Student: What chemical problem does this target, a DUF2384 domain-containing protein from Georgenia, pose for a small helical binder?

Tutor: The site combines exposed aromatic rings and prolines with acidic side chains, so a binder has to cover greasy surface while accommodating the charges beside it. All structures and outcomes here are computed, and none reflects a measured affinity.

Student: Here are the sequences.

Target: MAVSERWKALIGPFYTSVDLEWWLGLSEQRIRRRVRAGELLAVRDRSGEAHFPVWQFHPDGRVIEGLSDVWRALGERSAVEKARWMRRSRPDLGGRCPVEALAHAHPADVRTIVAMAAADEVTWAQ

Starting binder: MTEKEYYEEVKKKLKEKLKEYGVSESEIEKWAKKVVKLFFLAGNTPEMAVENGVKAFIKRLKK

Folding the sequences together gives this model.
Amino acid sequence: MAVSERWKALIGPFYTSVDLEWWLGLSEQRIRRRVRAGELLAVRDRSGEAHFPVWQFHPDGRVIEGLSDVWRALGERSAVEKARWMRRSRPDLGGRCPVEALAHAHPADVRTIVAMAAADEVTWAQ
Amino acid sequence: MTEKEYYEEVKKKLKEKLKEYGVSESEIEKWAKKVVKLFFLAGNTPEMAVENGVKAFIKRLKK
Repeated sequence: MAVSERWKALIGPFYTSVDLEWWLGLSEQRIRRRVRAGELLAVRDRSGEAHFPVWQFHPDGRVIEGLSDVWRALGERSAVEKARWMRRSRPDLGGRCPVEALAHAHPADVRTIVAMAAADEVTWAQ
Repeated sequence: MTEKEYYEEVKKKLKEKLKEYGVSESEIEKWAKKVVKLFFLAGNTPEMAVENGVKAFIKRLKK
């Protein structure tokens, strides 16, 4: 596996935009719009091709609630950094990663996870 | 569950869900492979995966 592909193993698996068009009926234009709006998470490879982490989706295809708020709270971090943060197991979430916690969230869990993201963004380079 | 076991269970459930559409065995195998690609690593059970994918299959059959 090439060095440039290591992030795929760390963050994946992924859907392609073709997979989302097939599964969810979304046009390419609508996918791009949702990515720009922070409503759909994409990680881009060196060629600019978008890869969509499968873990952002509920089984029915809706993106997990609160994901966009967490994404924004991570600020200027790269998409790879944000995705890795969202998959990281945390003791303060009982060993769950933020994505897992959001998927089963009470409203308080969503606000808490957003606050964790904001706090970590401030101290990111520690 | 192994990917092979998952595939076989998906194939069984697709046959049941698509029975009224007269889908060929080769088409069932094609769609089962697509379901595995989309849902196995996402952690869906075979039943969930078929439920989540079946609308797309039916839409394509009706074209």

Where do they meet?

Tutor: The binder's second and third helices face the target's helical Asp19, Trp22, Trp23 and Val54, and its loop residues Pro13, Tyr15 and Pro59. Each variant carries mutations in the binder and is compared with the parent, the best design so far.

Student: If we introduce F39Y and N44D, should we expect improvement?

Tutor: No, expect a decline. Binder Phe39 lies against target Trp23, while Asn44, in a loop, grazes target Pro59. The variant cannot be placed reliably, and neither mutation can be singled out.

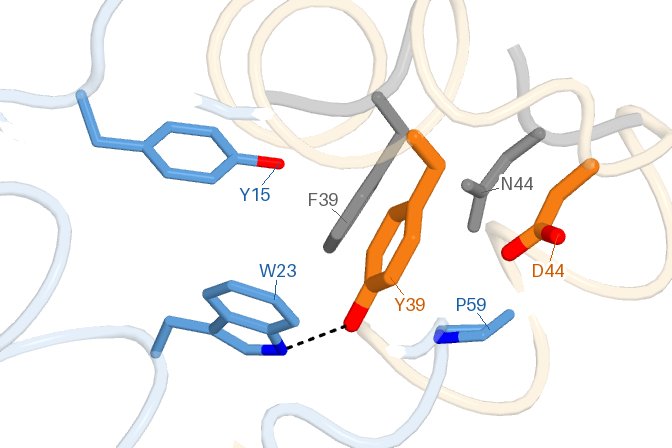
F39Y and N44D near target Tyr15, Trp23 and Pro59, with old side chains gray, new ones orange and target residues blue. In every panel, a dashed line is a polar contact in that particular model; a bond that most other predictions lack is treated as absent in the text.

Student: Is the F39A variant predicted to bind more strongly than the parent?

Tutor: No, it is predicted to bind more weakly. Its placement is uncertain, but alanine removes the second-helix ring that meets target Trp23, probably leaving a gap.

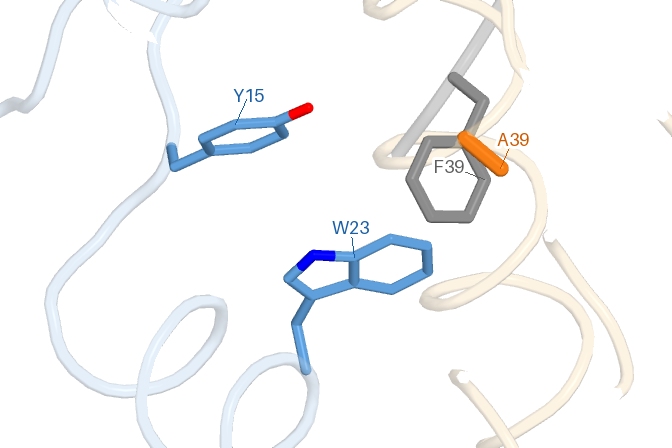
F39A beside target Tyr15 and Trp23.

Student: Would M48L help or hurt?

Tutor: Neither, by prediction. On the third helix, leucine touches target Pro59 as methionine does, apparently an even hydrophobic trade.

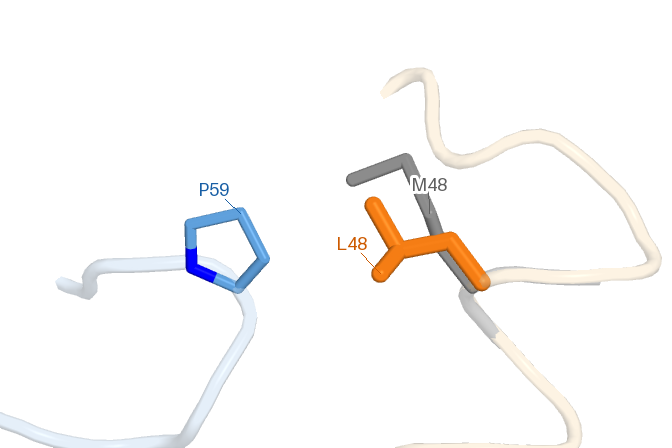
M48L beside target Pro59.

Student: With K34Y and F57Y, is modelled binding tighter or looser?

Tutor: About the same. Binder Tyr34 keeps lysine's contact with target Trp22 and adds a hydrogen bond to Asp19, while binder Tyr57 gives up phenylalanine's contact with Trp22. The effects may cancel, and the parent stays.

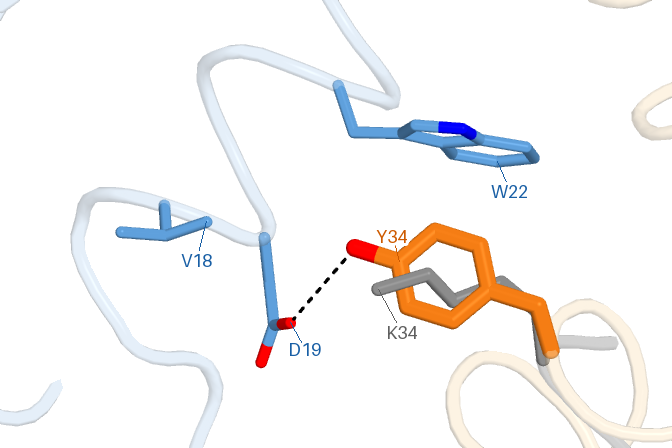
K34Y beside target Val18, Asp19 and Trp22.

Student: Would one expect N44E to bind less well?

Tutor: Yes, weaker binding is predicted. The parent's asparagine only brushes target Pro59, and the variant has no dependable pose. Negative charge may be unwelcome near target Asp60, though the contacts don't establish that.

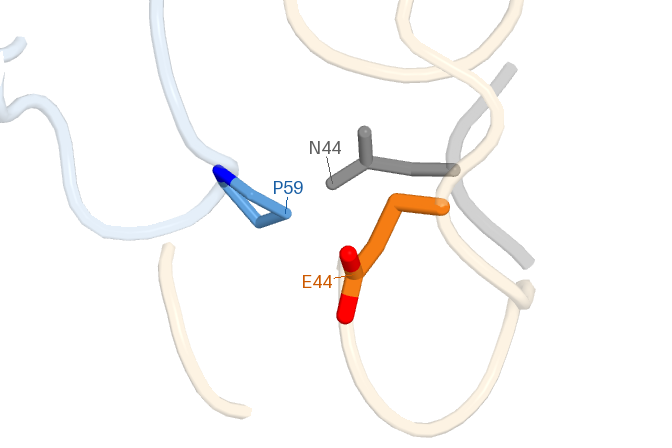
N44E near target Pro59.

Student: Would F39V be a gain or a loss?

Tutor: A predicted loss, with the binding geometry unresolved. Valine is hydrophobic, but probably too short to replace phenylalanine against target Trp23.

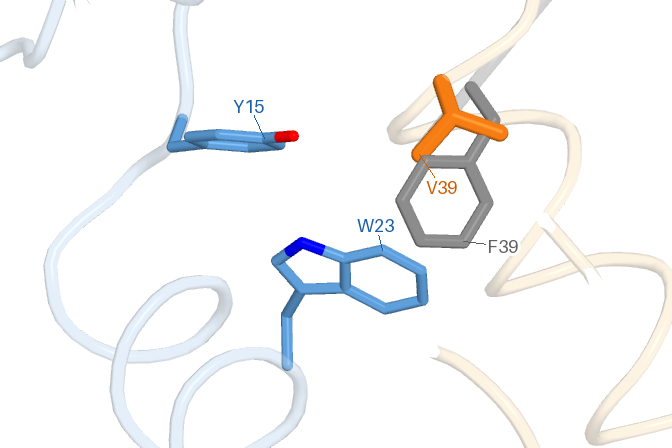
F39V beside target Tyr15 and Trp23.

Student: Should we expect L38I with K59R to improve the binder?

Tutor: Yes, improvement is expected, and this becomes the parent. Binder Ile38 retains leucine's backbone hydrogen bond to target Tyr15 and its contacts with Tyr15, Asp19 and Trp22, but loses Trp23. Binder Lys59 has no consistent partner, whereas arginine hydrogen-bonds to the backbone of target Trp22 and Trp23 and touches Gly25. Its guanidinium suits backbone carbonyls, although the credit belongs to the pair.

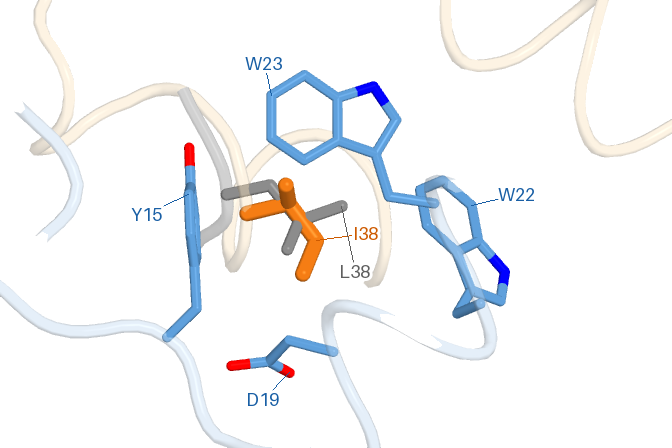
L38I among target Tyr15, Asp19, Trp22 and Trp23.

Student: Is F39W predicted to be stronger than this parent?

Tutor: No, it is predicted to be far weaker, and no trustworthy pose emerges. Since smaller replacements also fare badly, the space by target Trp23 seems closely matched to phenylalanine.

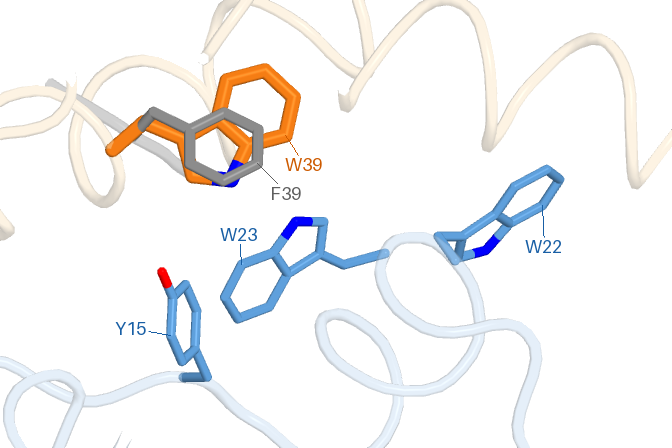
F39W beside target Tyr15, Trp22 and Trp23.

Student: Does I38K help or hurt?

Tutor: It is predicted to hurt. Lysine keeps the backbone hydrogen bond and forms a salt bridge with target Asp19, but loses side-chain packing with Tyr15. Binder Lys37 also loses its own bridge to Asp19, and binder Leu41 leaves target Pro13. The new charge seems merely to displace an existing partner, at the expense of hydrophobic contact.

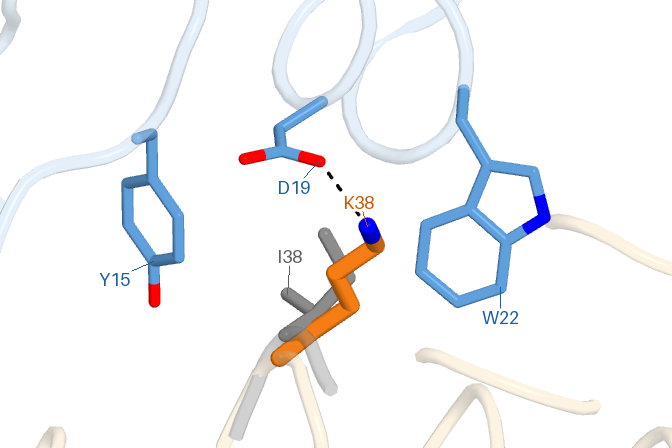
I38K beside target Tyr15, Asp19 and Trp22.

Student: Is the M48Y variant predicted to be a tighter or a looser binder?

Tutor: Far looser, by prediction, with no settled placement. A rigid phenol may be too bulky where methionine meets target Pro59.

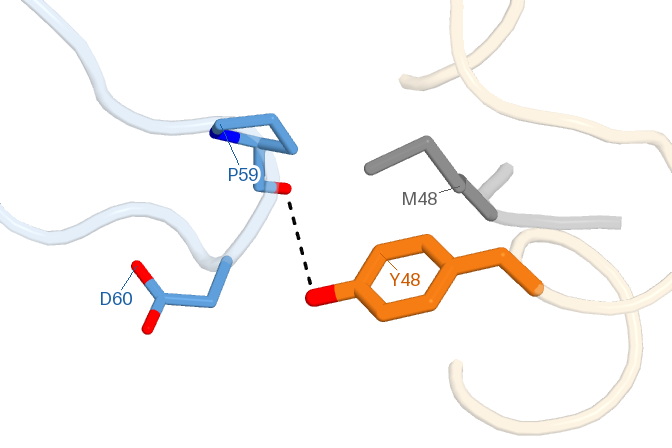
M48Y near target Pro59 and Asp60.

Student: Is A56Y with R59V expected to bind less well?

Tutor: Yes, much weaker binding is predicted, and the pose is uncertain. Tyrosine could crowd target Trp22, which binder Ala56 touches, and valine cannot make the side-chain hydrogen bonds of binder Arg59. Either or both could be responsible.

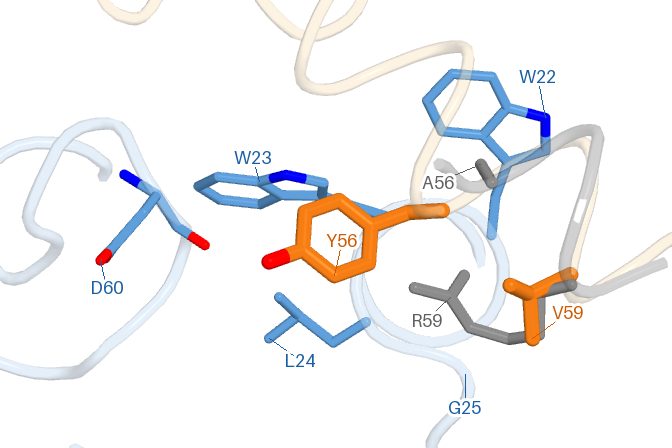
A56Y and R59V laid onto the parent's pose, near target Trp22, Trp23, Leu24, Gly25 and Asp60.

Student: Is L41P a gain or a loss?

Tutor: A predicted gain, so it is carried forward. Both leucine and proline touch target Pro13, so the contacts don't explain it. Proline usually disrupts helices, but near the end of the second helix its rigidity may be useful.

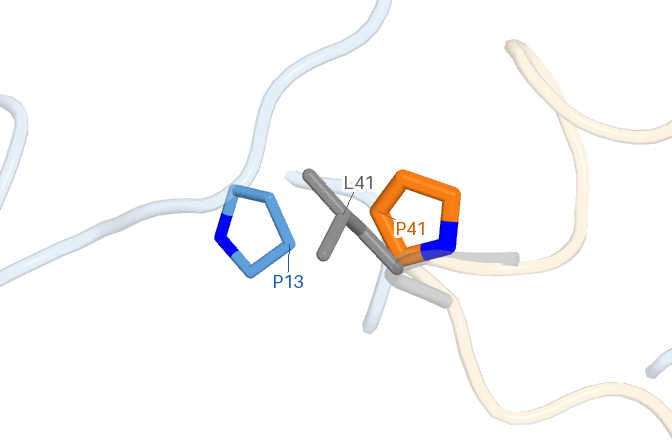
L41P beside target Pro13.

Student: If we introduce A56I, should we expect improvement?

Tutor: Yes, improvement is expected, and it joins the parent. Isoleucine offers target Trp22 more hydrocarbon surface than alanine, which plausibly helps. The neighbors shift too: binder Ile38 reaches target Trp23, and binder Lys37 gains packing with Asp19. Meanwhile, binder Val35 and Phe39 leave Trp22, and binder Lys34 loses a salt bridge to Asp19.

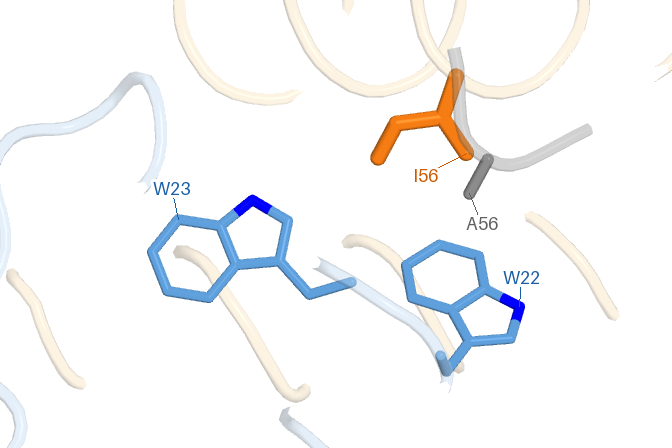
A56I beside target Trp22 and Trp23.

Student: Is N44W predicted to be stronger than the parent?

Tutor: No, it is predicted to be far weaker. Where asparagine skims target Pro59, tryptophan contacts Trp23, His58 and Pro59. Binder Ile56 also gains target Trp23, while binder Lys37 loses its packing with Asp19. These contacts don't account for so large a drop; perhaps the binder's loop needs asparagine to hold its shape.

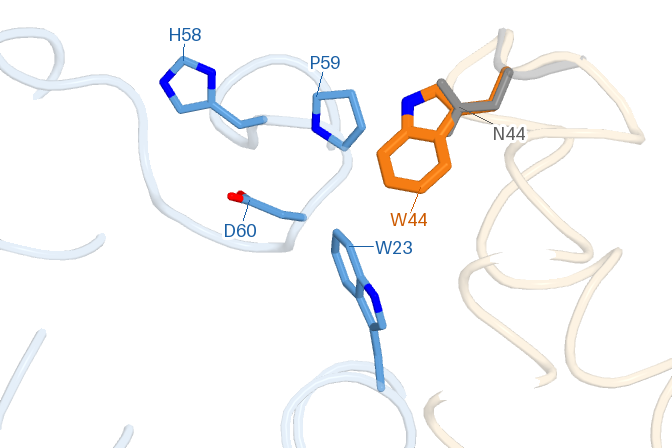
N44W near target Trp23, His58, Pro59 and Asp60.

Student: Would M48I help or hurt?

Tutor: It is predicted to help, and the parent takes it on. Isoleucine keeps the contact with target Pro59, and binder Phe39 now touches that proline too. Given that leucine makes no difference and tyrosine does harm, a compact shape branched near the backbone may be what fits.

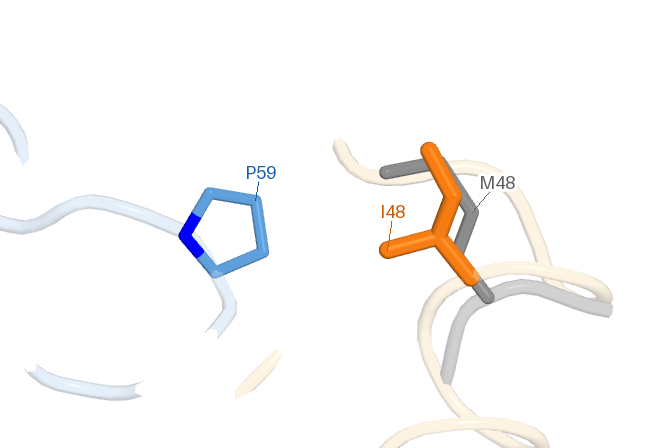
M48I beside target Pro59.

Student: Is K12R modelled as tighter or looser?

Tutor: Neither; predicted affinity about matches the parent's. At this first-helix position, neither side chain engages the target consistently.

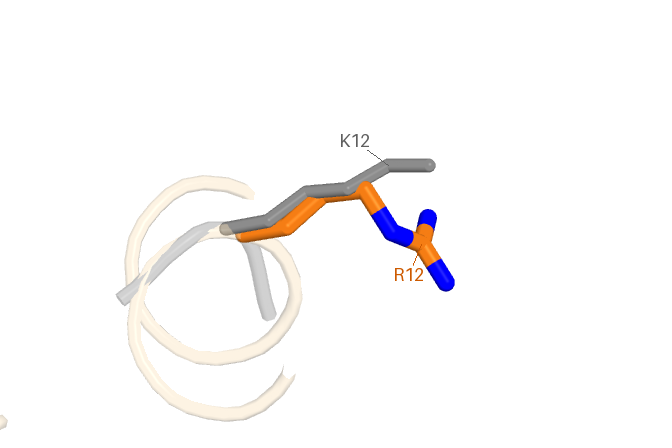
K12R, with no target residue close enough to draw.

Student: Would one expect K37R to bind less well?

Tutor: No, comparable binding is expected. Both side chains lie along target Asp19 and form a salt bridge with it, so either positive group seems to serve. Lysine stays.

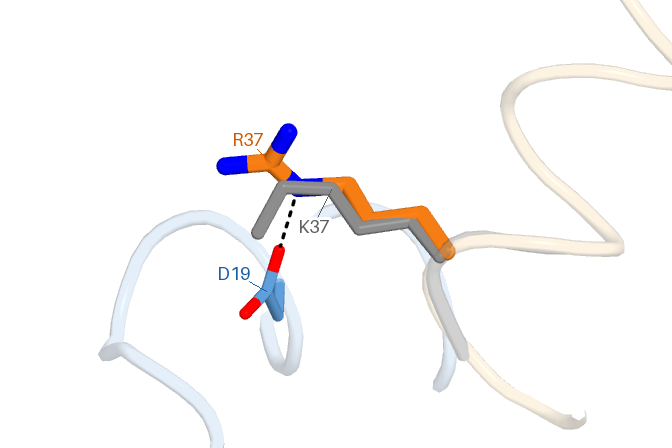
K37R beside target Asp19.

Student: Which design comes out best?

Tutor: The one carrying L38I, L41P, M48I, A56I and K59R. It is predicted to bind far better than the starting design, with a confidently modelled interface.

Final binder: MTEKEYYEEVKKKLKEKLKEYGVSESEIEKWAKKVVKIFFPAGNTPEIAVENGVKIFIRRLKK

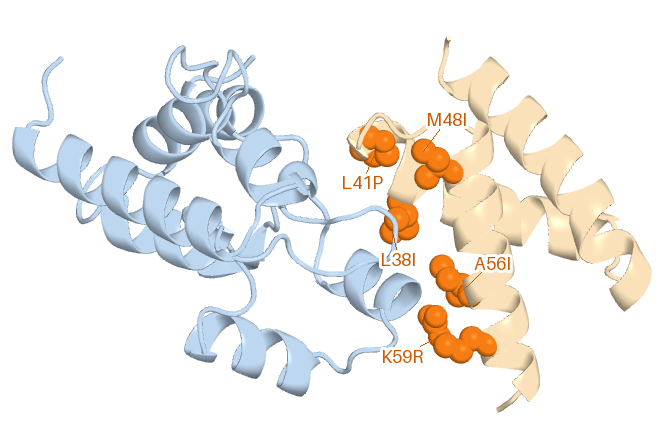
The final complex, with the target pale blue, the binder pale orange and side chains that differ from the start as orange spheres.

Student: So what does this target want from a binder?

Tutor: The predictions favor close hydrophobic fit around its tryptophans and prolines. On the binder, that means Ile38 across target Tyr15, Trp22 and Trp23, Phe39 against Trp23 and Pro59, Ile48 against Pro59, and Ile56 against Trp22. Binder Pro41 and Ala42 cover target Pro13 and Val54, while binder Trp31 and Lys34 also flank Trp22.

For polar contacts, they favor lysine or arginine at binder position 37 for target Asp19, and a backbone hydrogen bond from binder position 38 to Tyr15. Binder Arg59 arrives together with Ile38 and its own worth is uncertain: in the final model, it is binder Arg60 that hydrogen-bonds to the backbone of target Trp22.

On the binder, the predictions argue against shrinking or enlarging Phe39, putting lysine at 38 or tyrosine at 48, replacing Asn44 with glutamate or tryptophan, and combining Tyr56 with Val59. They favor side chains that fit the available space over those that simply reach more of the target.